The target is an HPt domain-containing protein from Alphaproteobacteria, and the sequence used here may be just one domain of it. HPt domains relay phosphoryl groups in bacterial signalling. The binder is a 93-residue minibinder.

Target sequence: MGGPASRMLTPEAYRKANAALEEVIPPIDDEVRRLLQELQDALQAKQAGGRDVMWNNAHEIRGLAGTVRKVTLGQAANLICHYLNDTAADFIPDQGVMQTIVVVAHQALREDADTDPMIKVLVQDGARAVLAQRHREGRD

Starting binder: PGLFVEFFESLLGDEFTRRKNEYFLPILRGIKEKGSPEEKREIYRYVAEELAEVPDVEEASGEFAAKVVEEKRAALEEIRRFLAENFAEEAAA

Structure prediction before any mutation:
């Protein structure tokens, strides 16, 4: 059974917290889209330093995904971080694997994505692609 | 944990960044006006416990693991400063 009653929000506090959350969802969605576009641009540029941009933006997205309650988006961002972990600073990632995950992240931005079984399959496919690619690159 | 802590954890998620704080701190400010003293103490304890569990950066295995640790510590310390400034009485309890 739960703890003392003092751990429960009053109805007013709960309503205010939910209202504050609703007010930040649109600007967070805008920020996620911007971060993802910047990540995609860095992927296409194929330059040293792009790895850091891609990792940093994915990390920011996986942090923001929790706030907007988008589990699948967080999982896609986490896959990007996992793929880029343990690489040299000038690493140029596989374009196909990264683009696959970027597409999943875009799909995860849709309303109702977390209830869509197809999106869950895409995340699982992305996870398998990342594991296989890390193995091909000698990191697992 | 109670409903307040569970709601708070949902807003923070698993990854802490200073960029995320730009969106999170206004929510905390709204709760400041409406939360009970006990609810505010629970938030403070949650942040203090999370901060205490951040590993030393020297223990991180790799460049990005170190970045995660450093950013998590920085983000949580920013939240703790906000709480100390705005929930001072509750933080002392």

The site is mostly helical. It includes a largely nonpolar stretch of the target (Ala17, Ala20, Leu21, Pro27 and Ile28), a surface around Gly63, Leu64 and Thr67, and a patch where Trp55 lies among polar residues such as Arg51, Asp52 and Asn56.

Every structure and every verdict on binding here comes from computation, with nothing measured. Each mutant is made from, and compared with, the best design so far, called the reference.

## Mutant 1: K67W

K67W is predicted to destabilize the complex severely. In the starting binder, Lys67 of the fourth helix lies against the target's Trp55 and hydrogen bonds to its Asn56. With tryptophan there, no reliable binding pose emerges, so the new contacts cannot be read. Plausibly, a rigid double ring cannot fit where a slender, flexible chain reaches a polar partner. The starting design remains the reference.

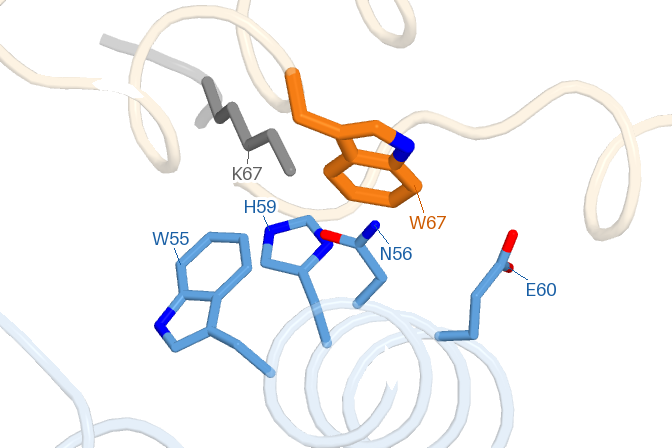
K67W near the target's Trp55, Asn56, His59 and Glu60, with the old side chain in gray, the new one in orange and target residues in blue. Each close-up shows one of several predicted models, with close polar atoms joined by dashes; the discussion ignores those that don't recur across predictions.

## Mutant 2: K20R + K34Q

With K20R + K34Q, the modelled interface improves. Both positions are in the binder's second helix. Arg20 gives up the lysine's hydrogen bond to the backbone of target Gly63, but still rests on Gly63 and Leu64 and adds Thr67. Gln34 keeps the contact with target Lys16 and also reaches Ala13. Elsewhere, binder Thr17 loses its hydrogen bond to target Glu60.

Removing a positive charge beside Lys16 may help, although the two changes cannot be credited separately. Both are carried forward in the new reference.

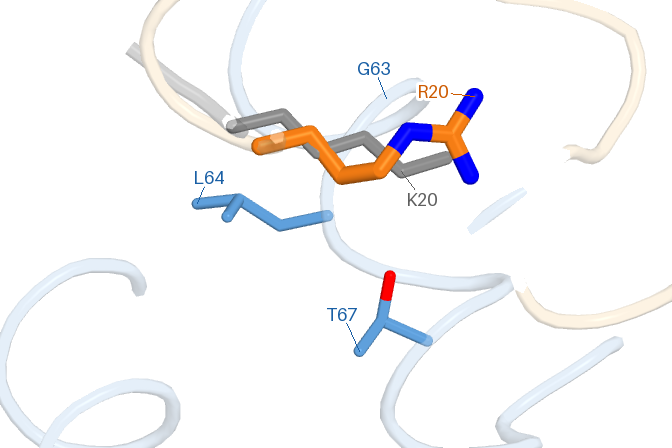
K20R beside the target's Gly63, Leu64 and Thr67.

## Mutant 3: P1G + Q34K

Predicted binding is reduced for P1G + Q34K. The binder's first residue only grazes the target as either proline or glycine. The restored Lys34 loses target Ala13 and hardly meets Lys16. The pose also moves: binder Leu3 and Phe4 gain contacts while Phe7 and Leu11 lose some. Repulsion between the two lysines would fit the result, but the glycine may contribute too. Neither change is kept.

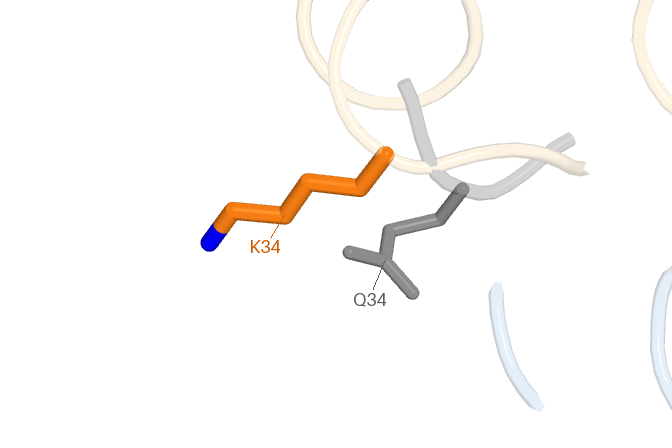
Q34K, with the old binder laid onto the new pose and no target residue close enough to draw.

## Mutant 4: V5S + E63Q

The modelled interface deteriorates sharply with V5S + E63Q. Position 5, in the first helix, has no stable target contact before or after. Glu63, in the fourth helix, forms a salt bridge with target Arg51, despite the like charge of Asp52 nearby. Gln63 instead hydrogen bonds to the backbone of target Asp86 and Thr87, and binder Phe7 loses target Arg69.

The new hydrogen bonds may be a poor trade for a charge pair, though serine could also unsettle the first helix. The reference stands.

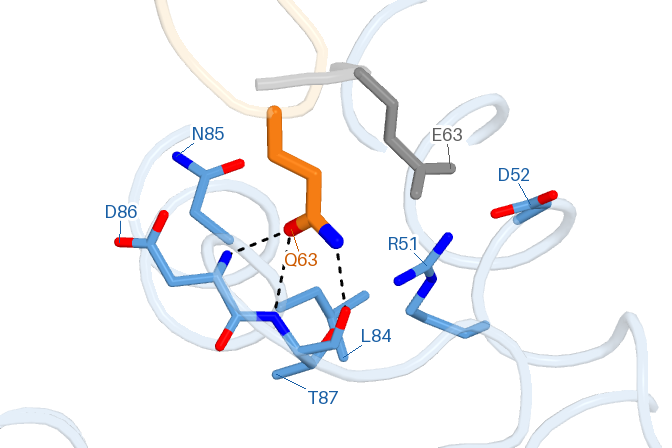
E63Q among the target's Arg51, Asp52 and Leu84 to Thr87.

## Mutant 5: Q34R + E42D

Q34R + E42D is predicted to impair binding. Like the lysine in mutant 3, Arg34 loses target Ala13 and only brushes Lys16. In the third helix, Glu42 has no lasting contact, and Asp42 just skims target Leu9 and Thr10. The pose shifts, with binder Leu3 gaining contacts at the expense of Phe7 and Leu11.

Two rejected mutants now share a positive charge at position 34. That suggests a neutral residue suits the neighborhood of Lys16, although each carries a second change.

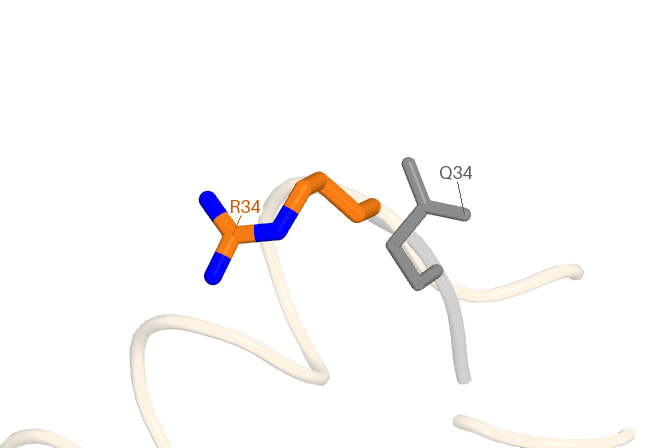
Q34R, shown with the old binder overlaid on the new pose, where no target residue is near enough to appear.

## Mutant 6: Y46E

For Y46E, predicted binding is greatly reduced. Tyr46, in the third helix, makes no consistent target contact in the reference, yet the glutamate mutant has no dependable pose. The contacts do not explain this. The ring may support the binder's own structure, a job for which a charged side chain is ill suited. Tyrosine stays.

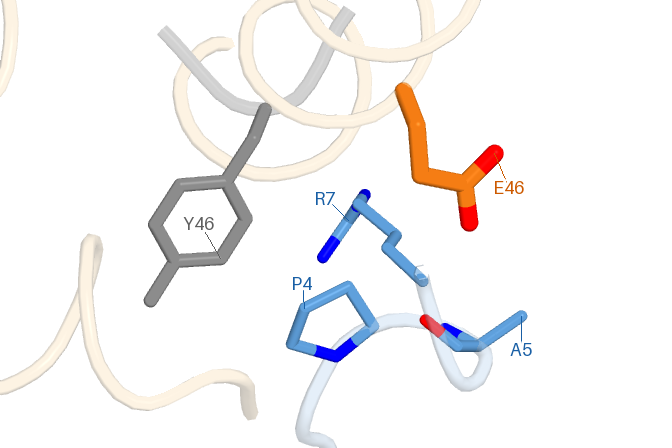
Y46E, with the mutant laid onto the earlier pose near the target's Pro4, Ala5 and Arg7.

## Mutant 7: R20H + Y46E

R20H + Y46E is predicted to destabilize the complex greatly. The shorter His20 holds none of the arginine's contacts with target Gly63, Leu64 and Thr67. Glu46 touches target Met8 in a shifted pose, and binder Phe7 and Leu11 lose contacts. Histidine may lack the necessary reach, but Y46E is very damaging alone, so the cost of R20H is unknown. Both are discarded.

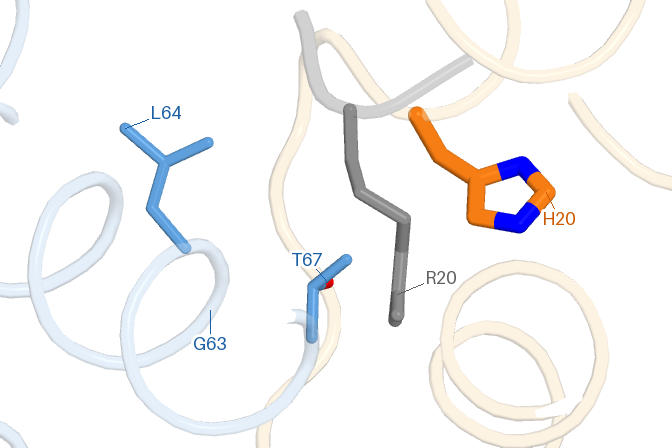
R20H with the target's Gly63, Leu64 and Thr67.

## Mutant 8: F8W

With F8W, the modelled interface deteriorates. Neither ring at this first-helix position contacts the target consistently. The pose nevertheless moves, separating binder Phe7 from target Arg69 and binder Leu11 from target Thr67. The effect is probably indirect, perhaps because the larger ring alters how the helix sits. Phe8 is retained.

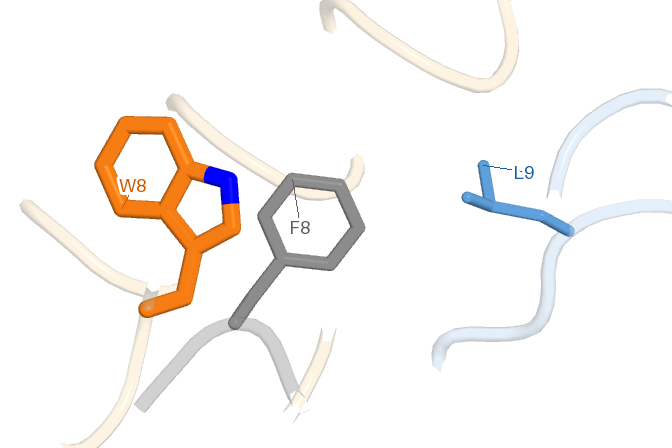
F8W near the target's Leu9.

## Mutant 9: Y23M + G35V

Y23M + G35V is predicted to impair binding severely. Tyr23, in the second helix, spans the target's Val24, Pro27, Ile28 and Leu64. Met23 keeps Pro27 and Ile28 and reaches Glu31, but loses Val24 and Leu64. Val35 replaces a loop glycine and only grazes target Lys16, while binder Thr17 regains its hydrogen bond to target Glu60.

A thin chain may cover this nonpolar patch less well than a broad ring, and a branched valine may strain the loop. Either could account for the loss, and neither is kept.

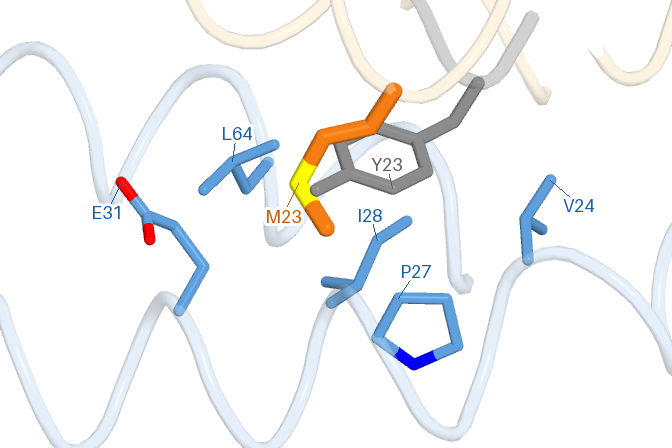
Y23M against the target's Val24, Pro27, Ile28, Glu31 and Leu64.

## Mutant 10: P26T

Predicted binding is improved by P26T. Pro26, within the second helix, has no steady partner on the target, whereas Thr26 rests against Val24. The pose adjusts: binder Leu3 meets target Leu21, and binder Phe4 meets target Ala17 and makes a backbone hydrogen bond with Asn18. Binder Phe7 and Leu11 give up some contacts.

Threonine offers a methyl group to the valine and restores the backbone NH that proline lacks, which may let the helix settle better. Similar first-helix rearrangements occur in rejected mutants, so that movement alone is an unlikely explanation. This mutant becomes the reference.

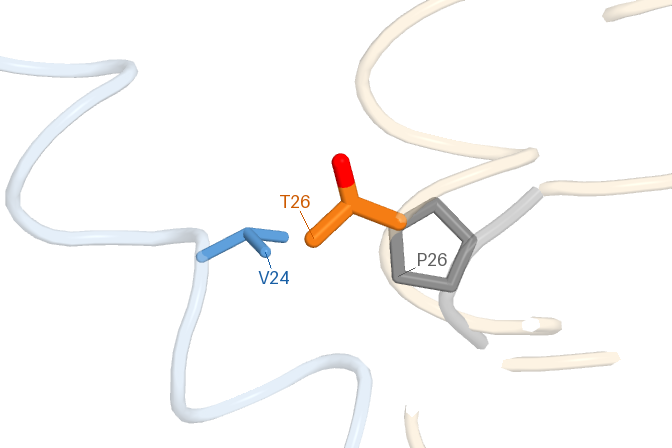
P26T next to the target's Val24.

## Mutant 11: Y23E

The modelled interface deteriorates badly with Y23E. In the current reference, Tyr23 contacts the target's Val24, Pro27, Ile28, Glu31 and Leu64, and hydrogen bonds to Glu31. Glu23 retains only Val24. Three salt bridges appear elsewhere without rescuing the design.

Glutamate probably fails to cover the nonpolar surface while bringing a like charge toward Glu31. Together with the methionine mutant, this points to a preference for a broad ring, and Tyr23 stays.

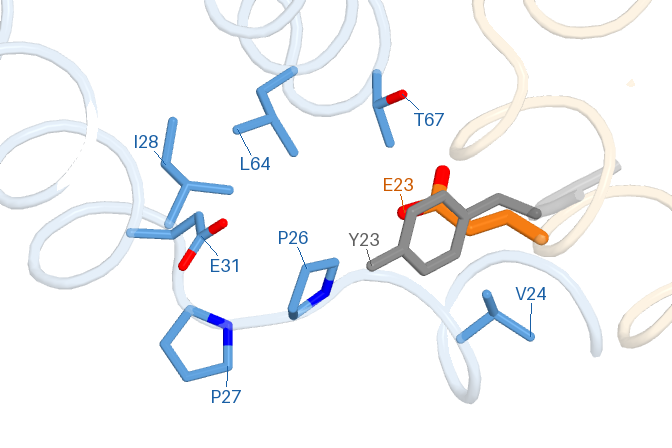
Y23E amid the target's Val24, Pro26, Pro27, Ile28, Glu31, Leu64 and Thr67.

## Mutant 12: F7L + F64Y

F7L + F64Y greatly reduces predicted binding. Phe7, in the first helix, sits on target Leu21 and Thr67, whereas Leu7 merely brushes Ala17 and Arg69. In the fourth helix, Tyr64 keeps the phenylalanine's contacts with target Arg51 and Trp55 and adds hydrogen bonds to Arg51 and Asp52. The pose shifts, and binder Leu3 and Phe4 lose their hold.

Weaker first-helix packing is a plausible cause, though the tyrosine is not tested alone. Extra hydrogen bonds do not guarantee a better interface, and the pair is rejected.

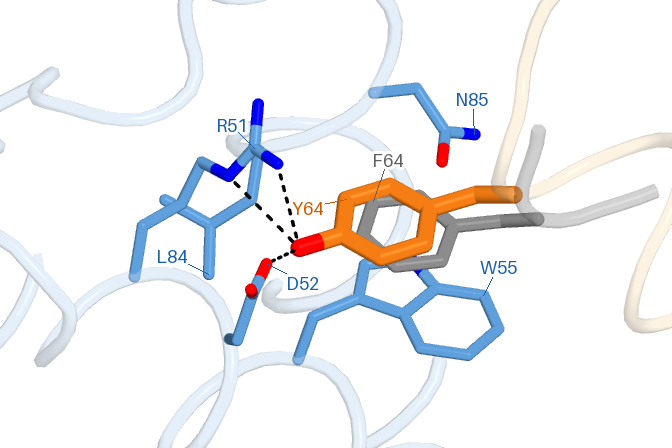
F64Y beside the target's Arg51, Asp52, Trp55, Leu84 and Asn85.

## Mutant 13: I27Y

I27Y is predicted to destabilize the complex strongly. Ile27, in the second helix, nestles against target Ala20, Leu21 and Val24. Tyr27 loses all three and touches Ala17 instead, while binder Tyr23 slips off target Val24 and the first helix loses contacts. This spot appears to fit a compact aliphatic group, with too little room for a long ring. The reference keeps isoleucine.

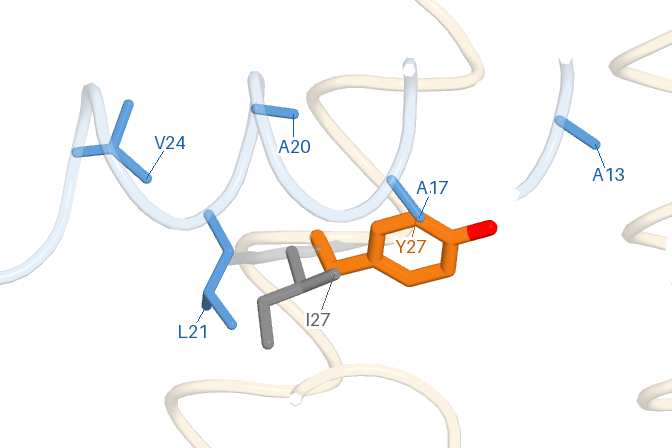
I27Y along the target's Ala13, Ala17, Ala20, Leu21 and Val24.

## Mutant 14: R20K + V69A

With R20K + V69A, predicted binding is improved. In this reference, Arg20 hydrogen bonds to the backbone of target Gly63 and lies against that residue. Lys20 preserves the bond and leans on Leu64 instead. Position 69, in the fourth helix, has no steady target contact as valine or alanine.

The contacts offer little explanation, though alanine's preference for helices might help. Since opposite swaps at position 20 each appear in an improved pair, both lysine and arginine seem acceptable. Both changes enter the reference.

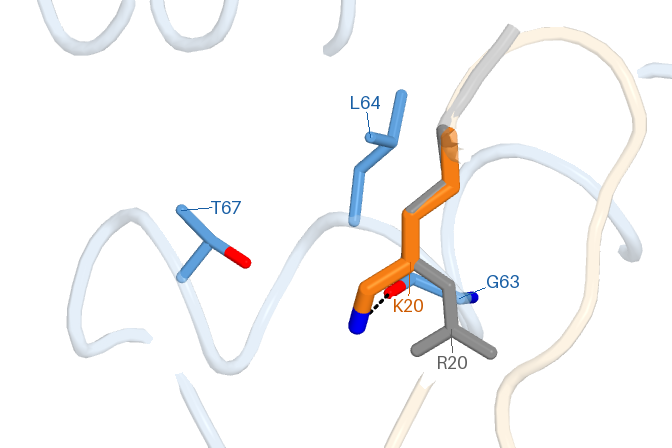
R20K by the target's Gly63, Leu64 and Thr67.

## Mutant 15: K67Q

K67Q leaves predicted binding essentially unchanged. Gln67 hydrogen bonds to target Asn56 just as Lys67 does. Set beside the tryptophan result, this suggests that a flexible polar chain matters here more than a positive charge. With no clear gain, the reference keeps lysine.

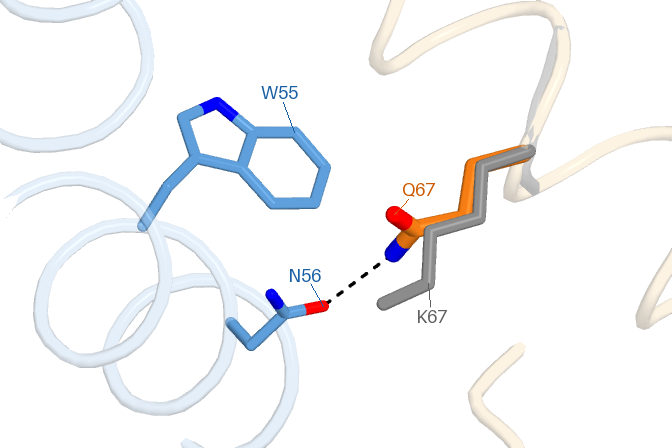
K67Q near the target's Trp55 and Asn56.

## Mutant 16: F16D + E53F

F16D + E53F is predicted to impair binding. The binder's loop residue Phe16 only skims target His59, and Asp16 has no stable contact. Glu53, in the third helix, touches target Met1 and forms a salt bridge with Arg7, and Phe53 loses both. Two polar contacts form elsewhere, while binder Ile31 and Val68 each lose a packing partner. The missing salt bridge is a likely cost, but the loop change may share responsibility. Neither is adopted.

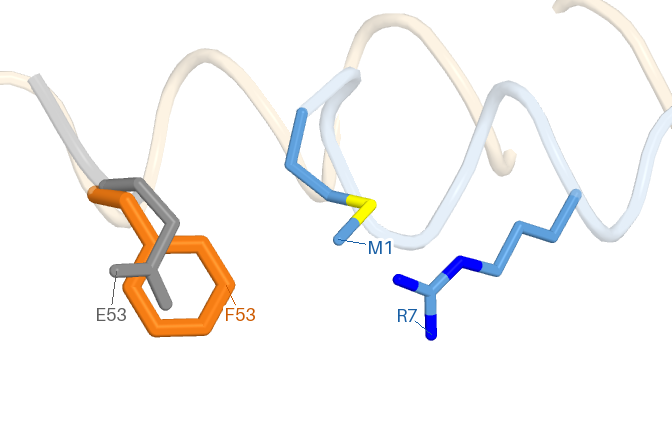
E53F with the target's Met1 and Arg7.

## The resulting design

The best design is mutant 14, which differs from the start by P26T + K34Q + V69A, position 20 having returned to lysine. Its interface is modelled with confidence, and its predicted binding is greatly improved over the start.

Final binder: PGLFVEFFESLLGDEFTRRKNEYFLTILRGIKEQGSPEEKREIYRYVAEELAEVPDVEEASGEFAAKVAEEKRAALEEIRRFLAENFAEEAAA

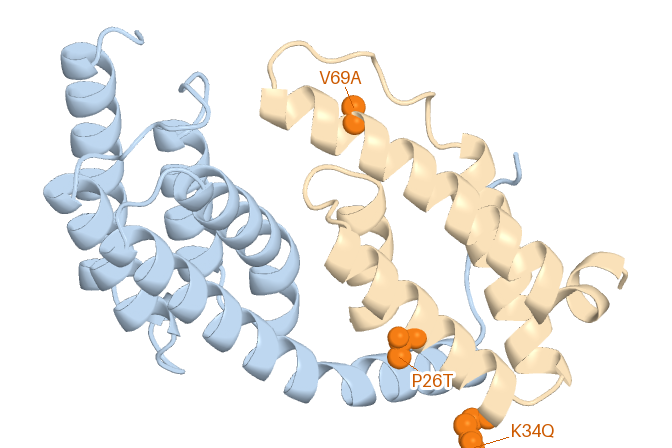
The whole final complex, with the target in pale blue, the binder in pale orange and the side chains that differ from the start as orange spheres.

## What this target wants from a binder

The predictions favor a second helix that fits closely over the target's nonpolar stretch. Single changes support a broad ring at binder position 23, where tyrosine covers Val24, Ile28 and Leu64 and bonds to Glu31. They also support a compact hydrophobic residue at 27, and threonine over proline at 26. At 67, lysine or glutamine serves as a flexible partner for target Asn56.

Paired changes give more tentative guidance. They favor lysine or arginine at binder position 20 to reach target Gly63, and neutral glutamine at 34 beside target Lys16. They also favor keeping binder Phe7 on target Leu21 and Thr67, binder Phe64 on target Trp55, and glutamates at 53 and 63 opposite target Arg7 and Arg51.

The models argue against a negative charge at binder positions 23 and 46, bulkier rings at 8, 27 and 67, and probably a positive charge at 34. Even residues with no apparent target contact deserve caution, since changing them can disturb the whole predicted pose.